Target, a DUF3168 domain-containing protein from Sphingomonadaceae: MIDPSLPLQAAIFAALRSEGVVNVFATVPAGTALPWTVIGDDQILSAYESAEMYECFADVHVFGKKPQHKEQAALVMTALNAPIVIENFGIVEYGFEESRNVDEKDNQVGHVVMTFRFLVQPL

Starting minibinder, 77 residues: GRYNFAGATPEQFVQQLKNIKLAILRAKPGAPDYREIIEKARQMFEDLLEQKPEYVENPSPEARELIEEVRALLAAA

Predicted starting complex, target first:
């Protein structure tokens, strides 16, 4: 059994950077100017009894001075609603799951959370 | 939902065919989730071919072989 979590995070980072999403981080450095995109936690589930497959849900948090967050989110959609390359795993199924706005203390800051699903198998 | 393969390169197209083939080969006939796995693989294959007709009409030799293999595996499933 091989855990897909780290290869998935690396694949998401690479796909976002390749699409031109700016300031992609797992942890945002102090003093970074908006916009930025945070690769959030994943959830990994065993998908099937008869085959080694993992259902992976990945959250991506997009922050920006309104409406930059929506502009960056469009790039995230293009990058991740796709068969991204995950080292040592093959994608069987992928897709966008949901997008939701999250209120911030500063009402000029937009925050959208986007969830993507990848069904993967070890190669 | 339908998956978006419109931006797939020829290399990604071949890799996705390999992934679909592997999923079918690993599925265990008679197991309770067998049909669900086969139908997911079928749907992904159909979406891939529908969205990249240029790679189907003029496939690389590797892509041609994989398309034929996946079709045969799905027909036998």
């Amino acid at each position: 059994m091989i855990d897909p979590s780290l290869p998935l995070q690396a694949a998401i980072f690479a796909a976002l950077r390749s699409e031109g999403v700016v300031n992609v981080f797992a942890t945002v450095p102090a003093g970074t100017a908006l916009p930025w995109t945070v690769i959030g936690d994943d959830q990994i589930l065993s998908a099937y009894e008869s085959a080694e497959m993992y259902e992976c849900f990945a959250d991506v948090h997009v922050f920006g001075k309104k409406p930059q967050h929506k502009e960056q989110a469009a790039l995230v959609m293009t990058a991740l609603n796709a068969p991204i390359v995950i080292e040592n795993f093959g994608i069987v199924e992928y897709g966008f799951e949901e997008s939701r706005n999250v209120d911030e203390k500063d009402n000029q800051v937009g925050h959208v959370v986007m969830t993507f699903r990848f069904l993967v198998q070890p190669l | 939902g339908r998956y978006n393969f419109a931006g797939a390169t020829p290399e990604q197209f071949v890799q996705q065919l390999k992934n679909i083939k592997l999923a079918i080969l690993r599925a265990k006939p008679g197991a309770p989730d067998y049909r669900e796995i086969i139908e997911k693989a079928r749907q992904m294959f159909e979406d891939l071919l529908e969205q990249k007709p240029e790679y189907v009409e003029n496939p690389s030799p590797e892509a041609r072989e994989l398309i034929e293999e996946v079709r045969a595996l799905l027909a036998a499933a």

The site on the target comprised strand residues Gly90 to Tyr94, Arg117, Leu119, Gln121 and Pro122, together with loop residues Ala47 to Ala51, Met53, Asn81, Pro83 and Leu123. All structures and binding effects were computed, and none was measured. Each variant was made from, and compared with, the best design up to that point, termed the current lead. The first lead was the starting design, which could not be placed reliably on the target.

Glutamine 12 to leucine, in the binder's first helix, was a probable impairment. Neither the variant nor its parent had a dependable position on the target, so no contact could explain the difference. Glutamine was kept.

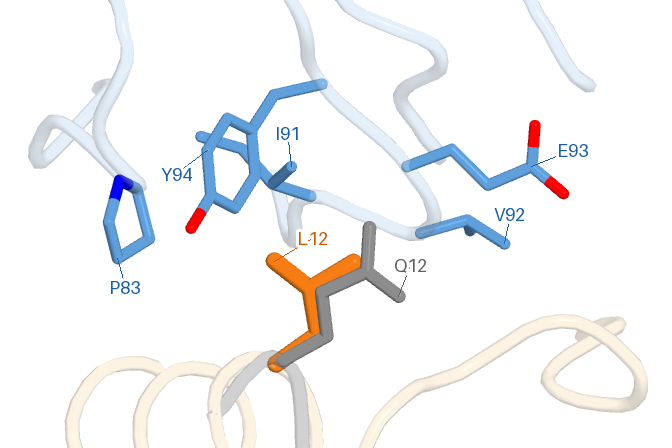
Glutamine 12 to leucine near target Pro83 and Ile91 to Tyr94, with the old binder laid onto the new pose (old side chain gray, new orange, target residues blue). The close-ups each come from a single predicted structure, whose polar contacts are dashed; the text counts only contacts that most of the models share.

Swapped into the current lead, leucine 22 to methionine left predicted binding about the same. This exchange of one hydrophobic side chain for another in the first helix left the binding mode unresolved, and it was not adopted.

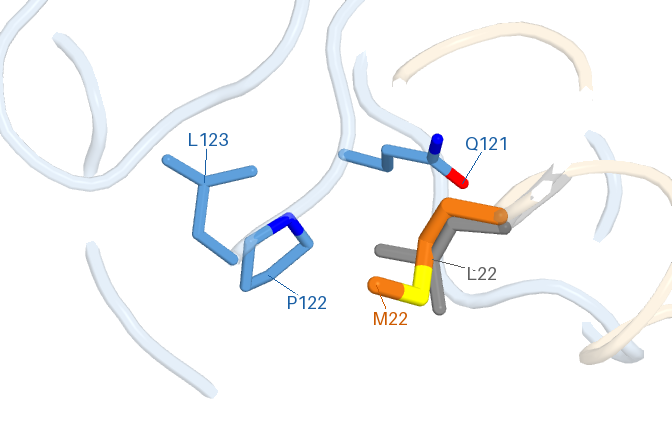
Leucine 22 to methionine, with target Gln121, Pro122 and Leu123.

With alanine 8 to isoleucine and glutamine 16 to isoleucine, predicted binding improved greatly. The binder now took up a defined position, in which Ile16 of the first helix rested against target Pro83 and Ile8, in the preceding loop, grazed the same residue. A proline ring offers a nonpolar surface, and covering it with aliphatic side chains may have anchored this end of the interface. The separate contributions were not resolved, and both substitutions entered the new lead.

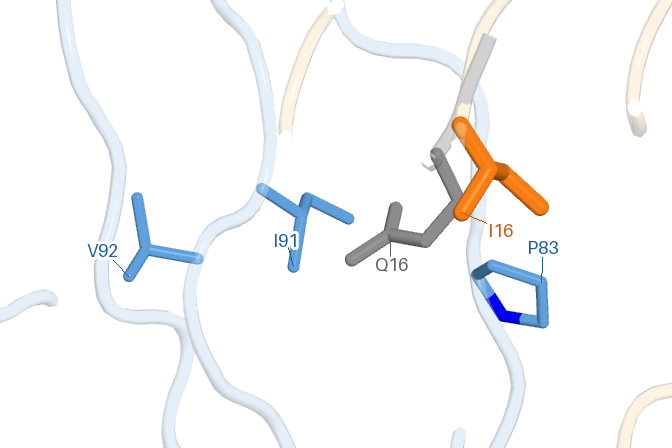
Glutamine 16 to isoleucine, with target Pro83, Ile91 and Val92.

Taken together, lysine 40 to arginine and methionine 44 to phenylalanine appeared to disfavor modelled binding strongly. Both lay in the second helix. Lys40 had formed a salt bridge with target Glu93 and lain against Leu119, close to the like-charged Arg117. Arginine kept the bridge and the nearby positive charge but traded Leu119 for a hydrogen bond to Tyr48. Phe44 added target Glu93 to the methionine's contacts with Val92 and Tyr94. The cost could not be assigned from this variant alone, and the pair was dropped.

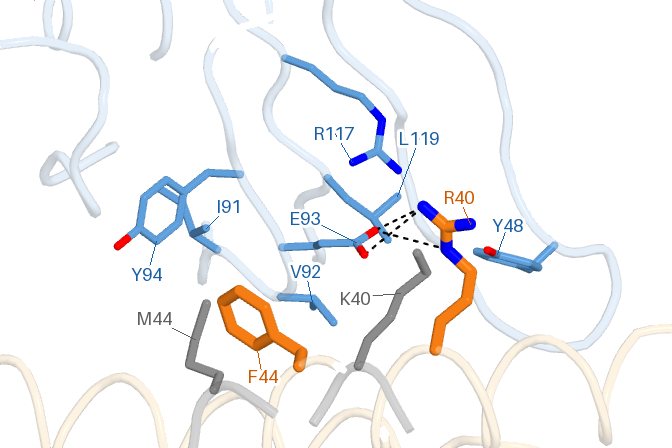
Lysine 40 to arginine and methionine 44 to phenylalanine, with target Tyr48, Ile91 to Tyr94, Arg117 and Leu119.

Alanine 31 to leucine with glutamate 36 to methionine was a probable large impairment. Leu31, in the loop between the first two helices, touched target Ser50 as alanine had. Met36, in the second helix, stayed against target Tyr48 but lacked the glutamate's hydrogen bond to it. The missing bond or the extra bulk in the loop may have been responsible. Neither substitution was kept.

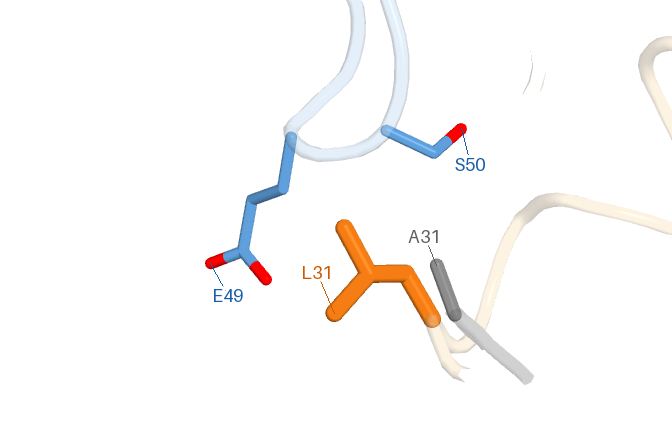
Alanine 31 to leucine, with target Glu49 and Ser50.

Introduced into the current lead, leucine 22 to alanine and alanine 27 to valine sharply impaired predicted binding. Leu22 had lain against target Gln121 and Leu123, while Ala27, in the interhelical loop, had only brushed Ser50. The variant could no longer be placed with confidence. Loss of the leucine's nonpolar surface was a plausible cause, although crowding by the branched valine was not excluded. The lead was unchanged.

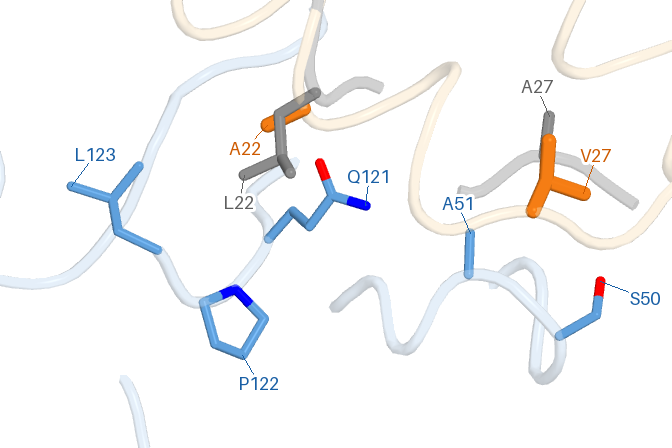
Leucine 22 to alanine and alanine 27 to valine, with target Ser50, Ala51 and Gln121 to Leu123.

With phenylalanine 5 to leucine, predicted binding improved. Both side chains met target Pro83 from the binder's N-terminal loop, so the contacts did not account for the gain. The smaller leucine may simply have fitted more easily beside the proline. This variant became the lead.

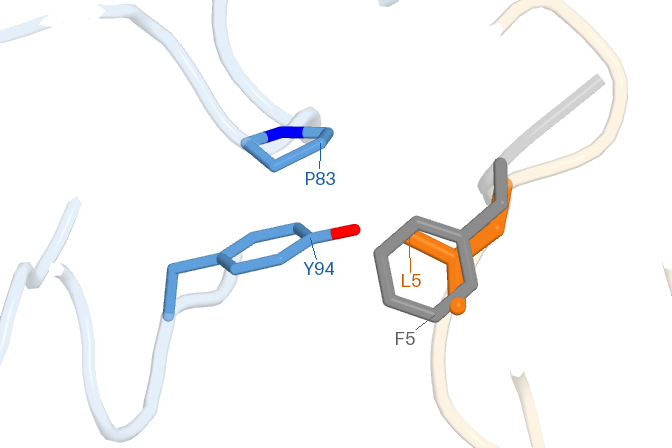
Phenylalanine 5 to leucine, with target Pro83 and Tyr94.

Taken on its own, methionine 44 to phenylalanine appeared to disfavor modelled binding. Methionine touched target Tyr94 in this lead, whereas the ring also reached Ile91 and Val92. Elsewhere, binder Lys40 gained a hydrogen bond to target Tyr48, and binder Ile37 lost contact with target Met53. The rigid ring may have displaced the second helix, offsetting its wider coverage of the strand. Methionine was retained.

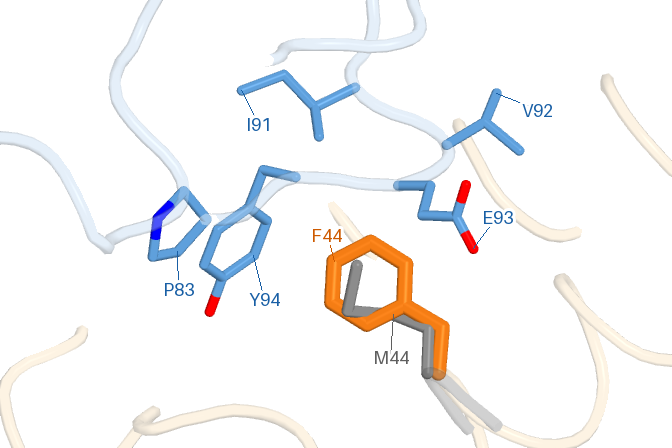
Methionine 44 to phenylalanine, with target Pro83 and Ile91 to Tyr94.

Isoleucine 37 to leucine, in the second helix, was probably neutral for binding. Leucine preserved the contacts with target Tyr48 and Met53 and added Ser50. Binder Ile8 and Gln12 replaced Leu5 against target Pro83, and binder Asn19 gained a hydrogen bond to the backbone of target Ile91, but binder Arg2 lost its salt bridge with target Glu93. These gains and losses may have cancelled, and the lead stayed as it was.

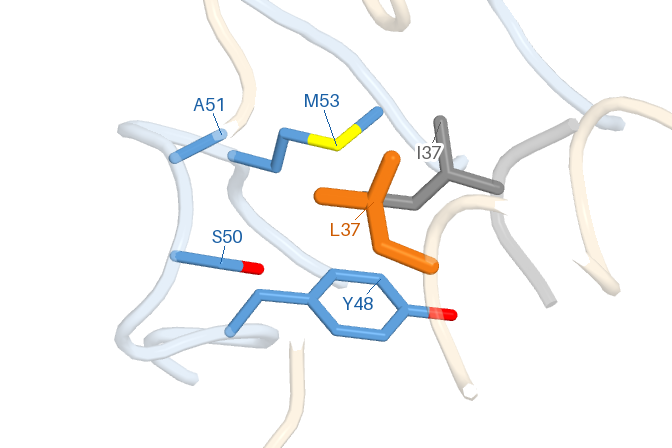
Isoleucine 37 to leucine, with target Tyr48, Ser50, Ala51 and Met53.

Swapped into the current lead, arginine 26 to lysine and isoleucine 37 to valine greatly weakened predicted binding. Lys26, at the end of the first helix, kept the arginine's hydrogen bond to the backbone of target Pro122, touched Ala51 and formed a salt bridge with Glu52. The shorter Val37 retained target Tyr48 but met Ala51 instead of Met53. The binder's Arg2 also lost its bridge to target Glu93. The new charge pair evidently did not compensate, perhaps because valine left Met53 uncovered or lysine was a poorer backbone partner. Both were discarded.

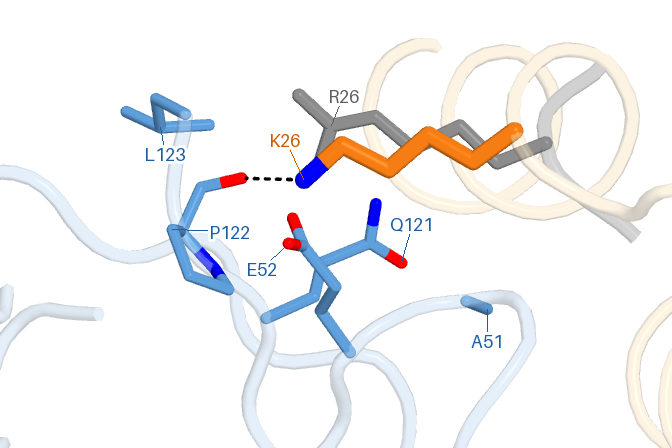
Arginine 26 to lysine, with target Ala51, Glu52 and Gln121 to Leu123.

With lysine 40 to arginine alone, predicted binding worsened greatly. Arginine again kept the salt bridge with target Glu93, gained a hydrogen bond to Tyr48 and gave up Leu119, while binder Ala31 moved off target Ser50. The larger guanidinium group may have been harder to accommodate beside the target's own Arg117. This substitution could have explained much of the earlier loss alongside Phe44. Lysine was kept.

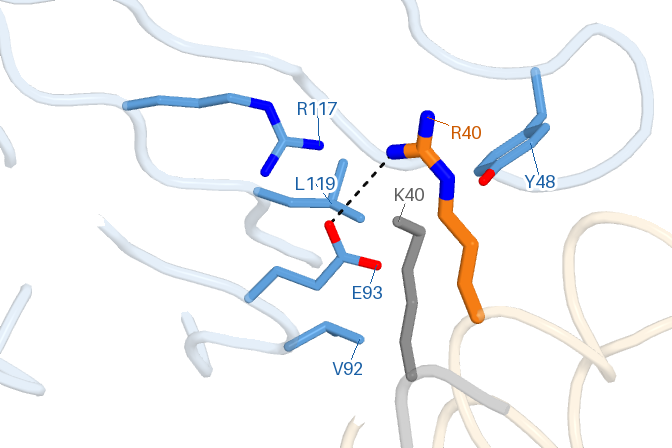
Lysine 40 to arginine, with target Tyr48, Val92, Glu93, Arg117 and Leu119.

Taken together, asparagine 4 to aspartate and arginine 26 to methionine appeared to disfavor modelled binding strongly. Asn4, in the N-terminal loop, had only skimmed target Asn81, Pro83 and Tyr94, whereas Asp4 formed a main-chain hydrogen bond with Asn81. Met26, whose side chain cannot donate a hydrogen bond, lost the link to target Pro122 and merely grazed Ser50 and Ala51. That loss was the likelier cause, though the added negative charge was not tested separately. The pair was rejected.

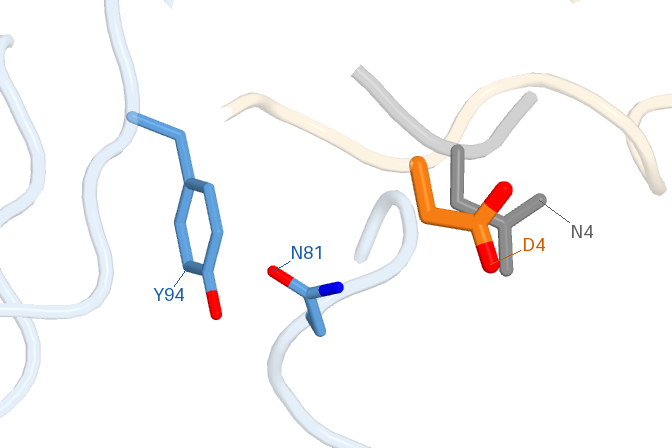
Asparagine 4 to aspartate, with target Asn81 and Tyr94.

Arginine 26 to tyrosine was a probable large impairment. The hydrogen bond to the backbone of target Pro122 again disappeared, and the ring made only glancing contact with Ser50, Ala51 and Gln121. Binder Tyr3 also left target Glu93. This single substitution suggested that the target's C-terminal backbone was better served by a long, flexible, positively charged donor than by an aromatic ring. Arginine remained.

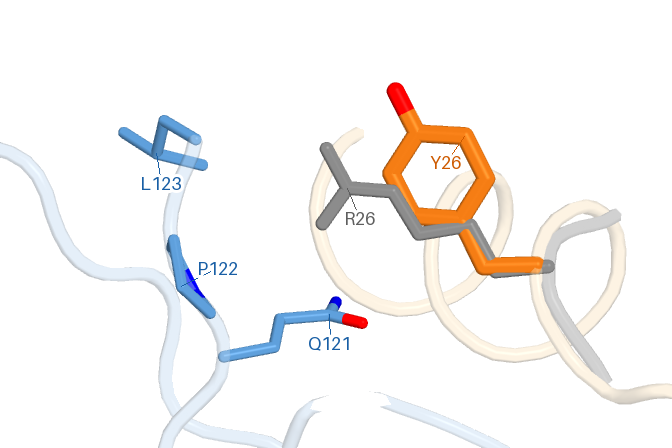
Arginine 26 to tyrosine, with target Gln121, Pro122 and Leu123.

Placed in the current lead, lysine 28 to arginine and aspartate 33 to tyrosine severely impaired predicted binding. Both lay in the interhelical loop, where Lys28 had rested against target Ser50. Asp33 had nestled against target Tyr48 to Ser50, forming hydrogen bonds with the backbone of Glu49 and Ser50 and with the serine side chain. The variant had no reliable placement. A bulky tyrosine was unlikely to reproduce the network of a compact carboxylate, although Arg28 may also have contributed. Neither was carried forward.

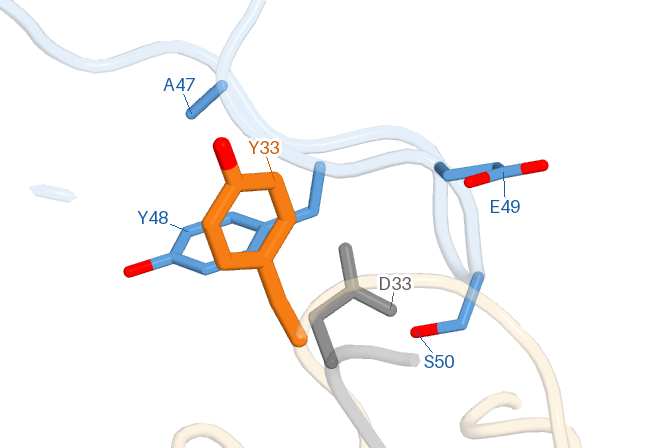
Aspartate 33 to tyrosine, with the variant laid onto the earlier design's pose beside target Ala47 to Ser50.

With asparagine 19 to histidine and methionine 44 to tyrosine, predicted binding held at about the same level. His19, in the first helix, kept the contact with target Gly90 and the backbone hydrogen bond to Gln121, and also reached Leu123. Tyr44 touched target Val92 as well as Tyr94. The extra contacts brought no net benefit, though opposing effects of the two substitutions remained possible. The lead was not replaced.

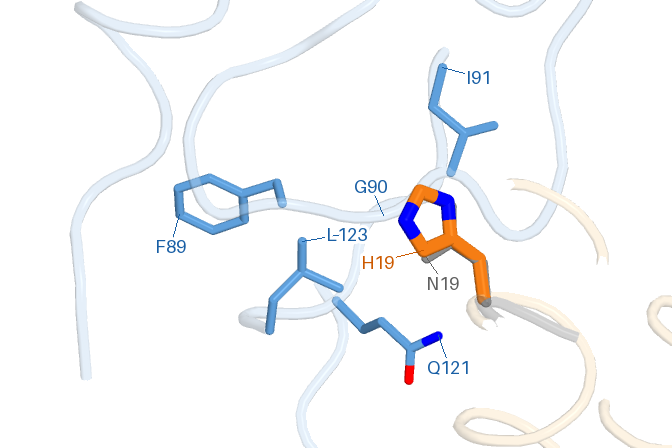
Asparagine 19 to histidine, with target Phe89 to Ile91, Gln121 and Leu123.

In combination, arginine 2 to proline and glutamate 36 to proline appeared to disfavor modelled binding. Pro2 made no persistent contact, forfeiting the arginine's salt bridge with target Glu93. Pro36 still touched target Tyr48 but without a hydrogen bond, and binder Ala31 lost target Ser50. The missing polar interactions, or strain from a proline in the second helix, could have explained the decline. Both were dropped.

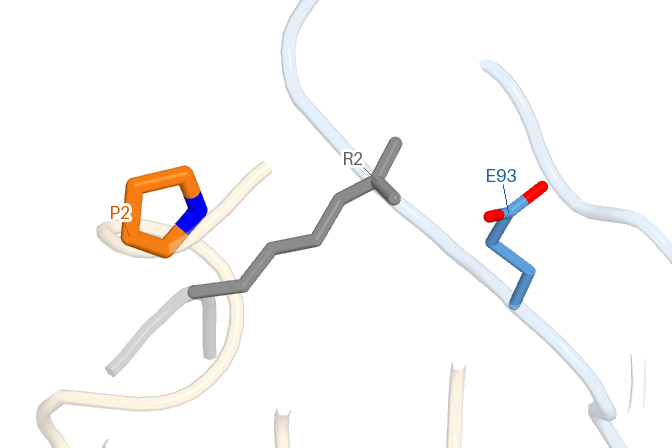
Arginine 2 to proline, with target Glu93.

Isoleucine 16 to leucine with isoleucine 37 to leucine was a probable improvement. Leu16 extended from target Pro83 to Tyr94, and Leu37 added Ser50 and Ala51 to its contacts with target Tyr48 and Met53. The rearrangements seen with Leu37 alone recurred, including loss of the binder's Arg2 contact, and binder Glu36 lost its hydrogen bond to target Tyr48. Since Leu37 alone had been neutral, the gain probably came from Leu16 or from the two together. Both entered the new lead.

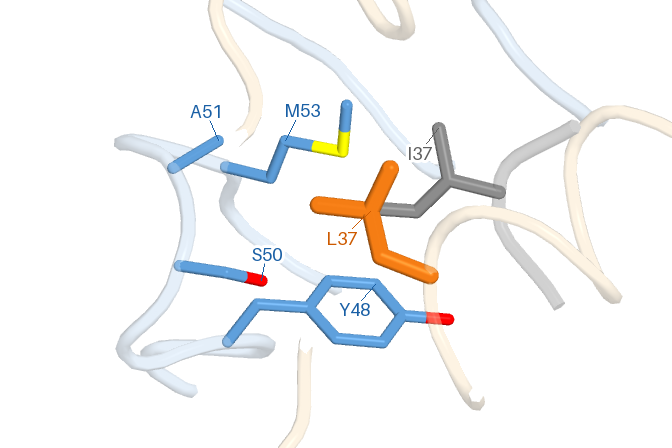
Isoleucine 37 to leucine, with target Tyr48, Ser50, Ala51 and Met53.

Swapped into the current lead, methionine 44 to arginine boosted predicted binding. Methionine now lay against target Val92 and Glu93. Arginine gave up Val92 but formed a salt bridge with Glu93, and binder Leu22 gained contact with target Leu123. Given the lack of benefit from variants with phenylalanine or tyrosine here, complementing the glutamate's charge seemed more useful than enlarging the nonpolar contact. This variant became the lead.

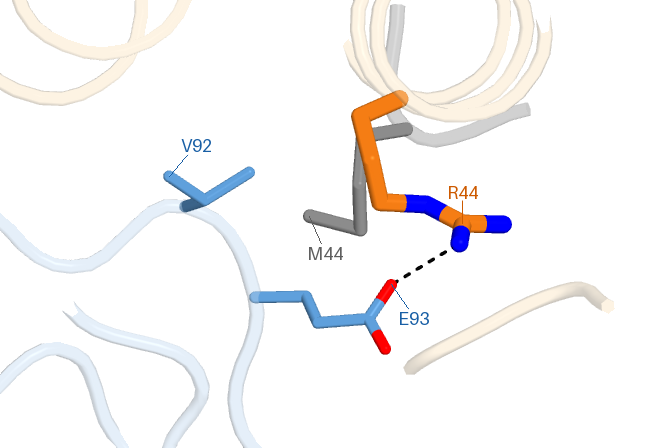
Methionine 44 to arginine, with target Val92 and Glu93.

With leucine 16 to serine and proline 32 to threonine, predicted binding worsened. The small, polar Ser16 made no lasting contact where leucine had spanned target Pro83 and Tyr94. Thr32, in the interhelical loop, only brushed target Glu49, against which the proline had rested. Reduced contact at either position could have been responsible, and neither substitution was kept.

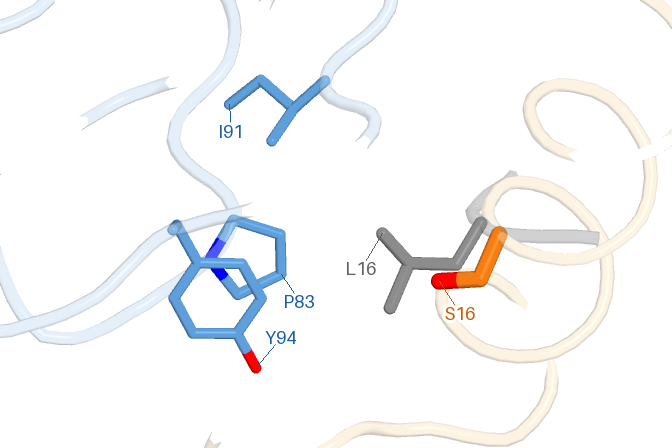
Leucine 16 to serine, with target Pro83, Ile91 and Tyr94.

The best design overall was the variant that introduced Arg44. It differed from the start in carrying Leu5, Ile8, Leu16, Leu37 and Arg44, had a confidently modelled interface and was predicted to bind far better.

Final design: GRYNLAGITPEQFVQLLKNIKLAILRAKPGAPDYRELIEKARQRFEDLLEQKPEYVENPSPEARELIEEVRALLAAA

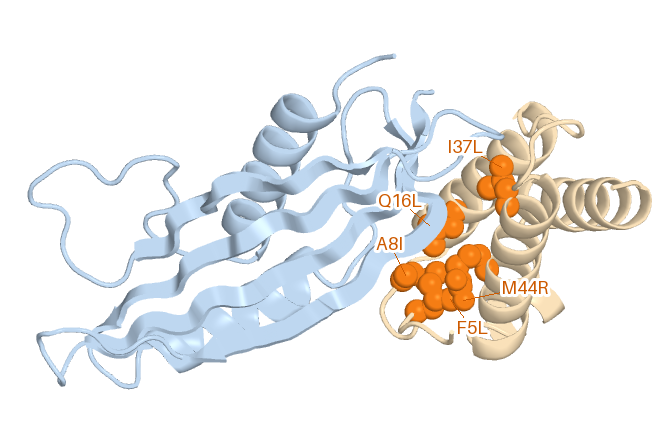
The final complex, with the target in pale blue, the binder in pale orange and the side chains that differed from the start as orange spheres.

Along the target's Pro83 and Tyr94, the predictions favored aliphatic side chains, with leucine at binder positions 5 and 16 and isoleucine at 8. At the target's C-terminal end, they favored leucine at binder position 22, against Gln121 and Leu123, and arginine at 26, bonding to the backbone of Pro122 and Leu123. Binder Asn19 supplied a further hydrogen bond to the backbone of target Ile91. Target Glu93 was best met by positive charge, specifically lysine at binder position 40 and arginine at 44. The target loop from Tyr48 to Met53 appeared to suit a compact hydrogen-bond acceptor, aspartate, at binder position 33, and leucine or isoleucine at 37.

The predictions argued against arginine at binder position 40, tyrosine at 26 and phenylalanine at 44, each tested singly. Less directly, since the evidence came from paired substitutions, they disfavored smaller side chains at 16, 22 and 37, added bulk in the interhelical loop, and nonpolar replacements at 26 and 36. Additional contacts alone did not reliably improve predicted binding, which seemed to depend on matching side-chain size and charge to each patch while preserving the hydrogen bonds to the target's backbone.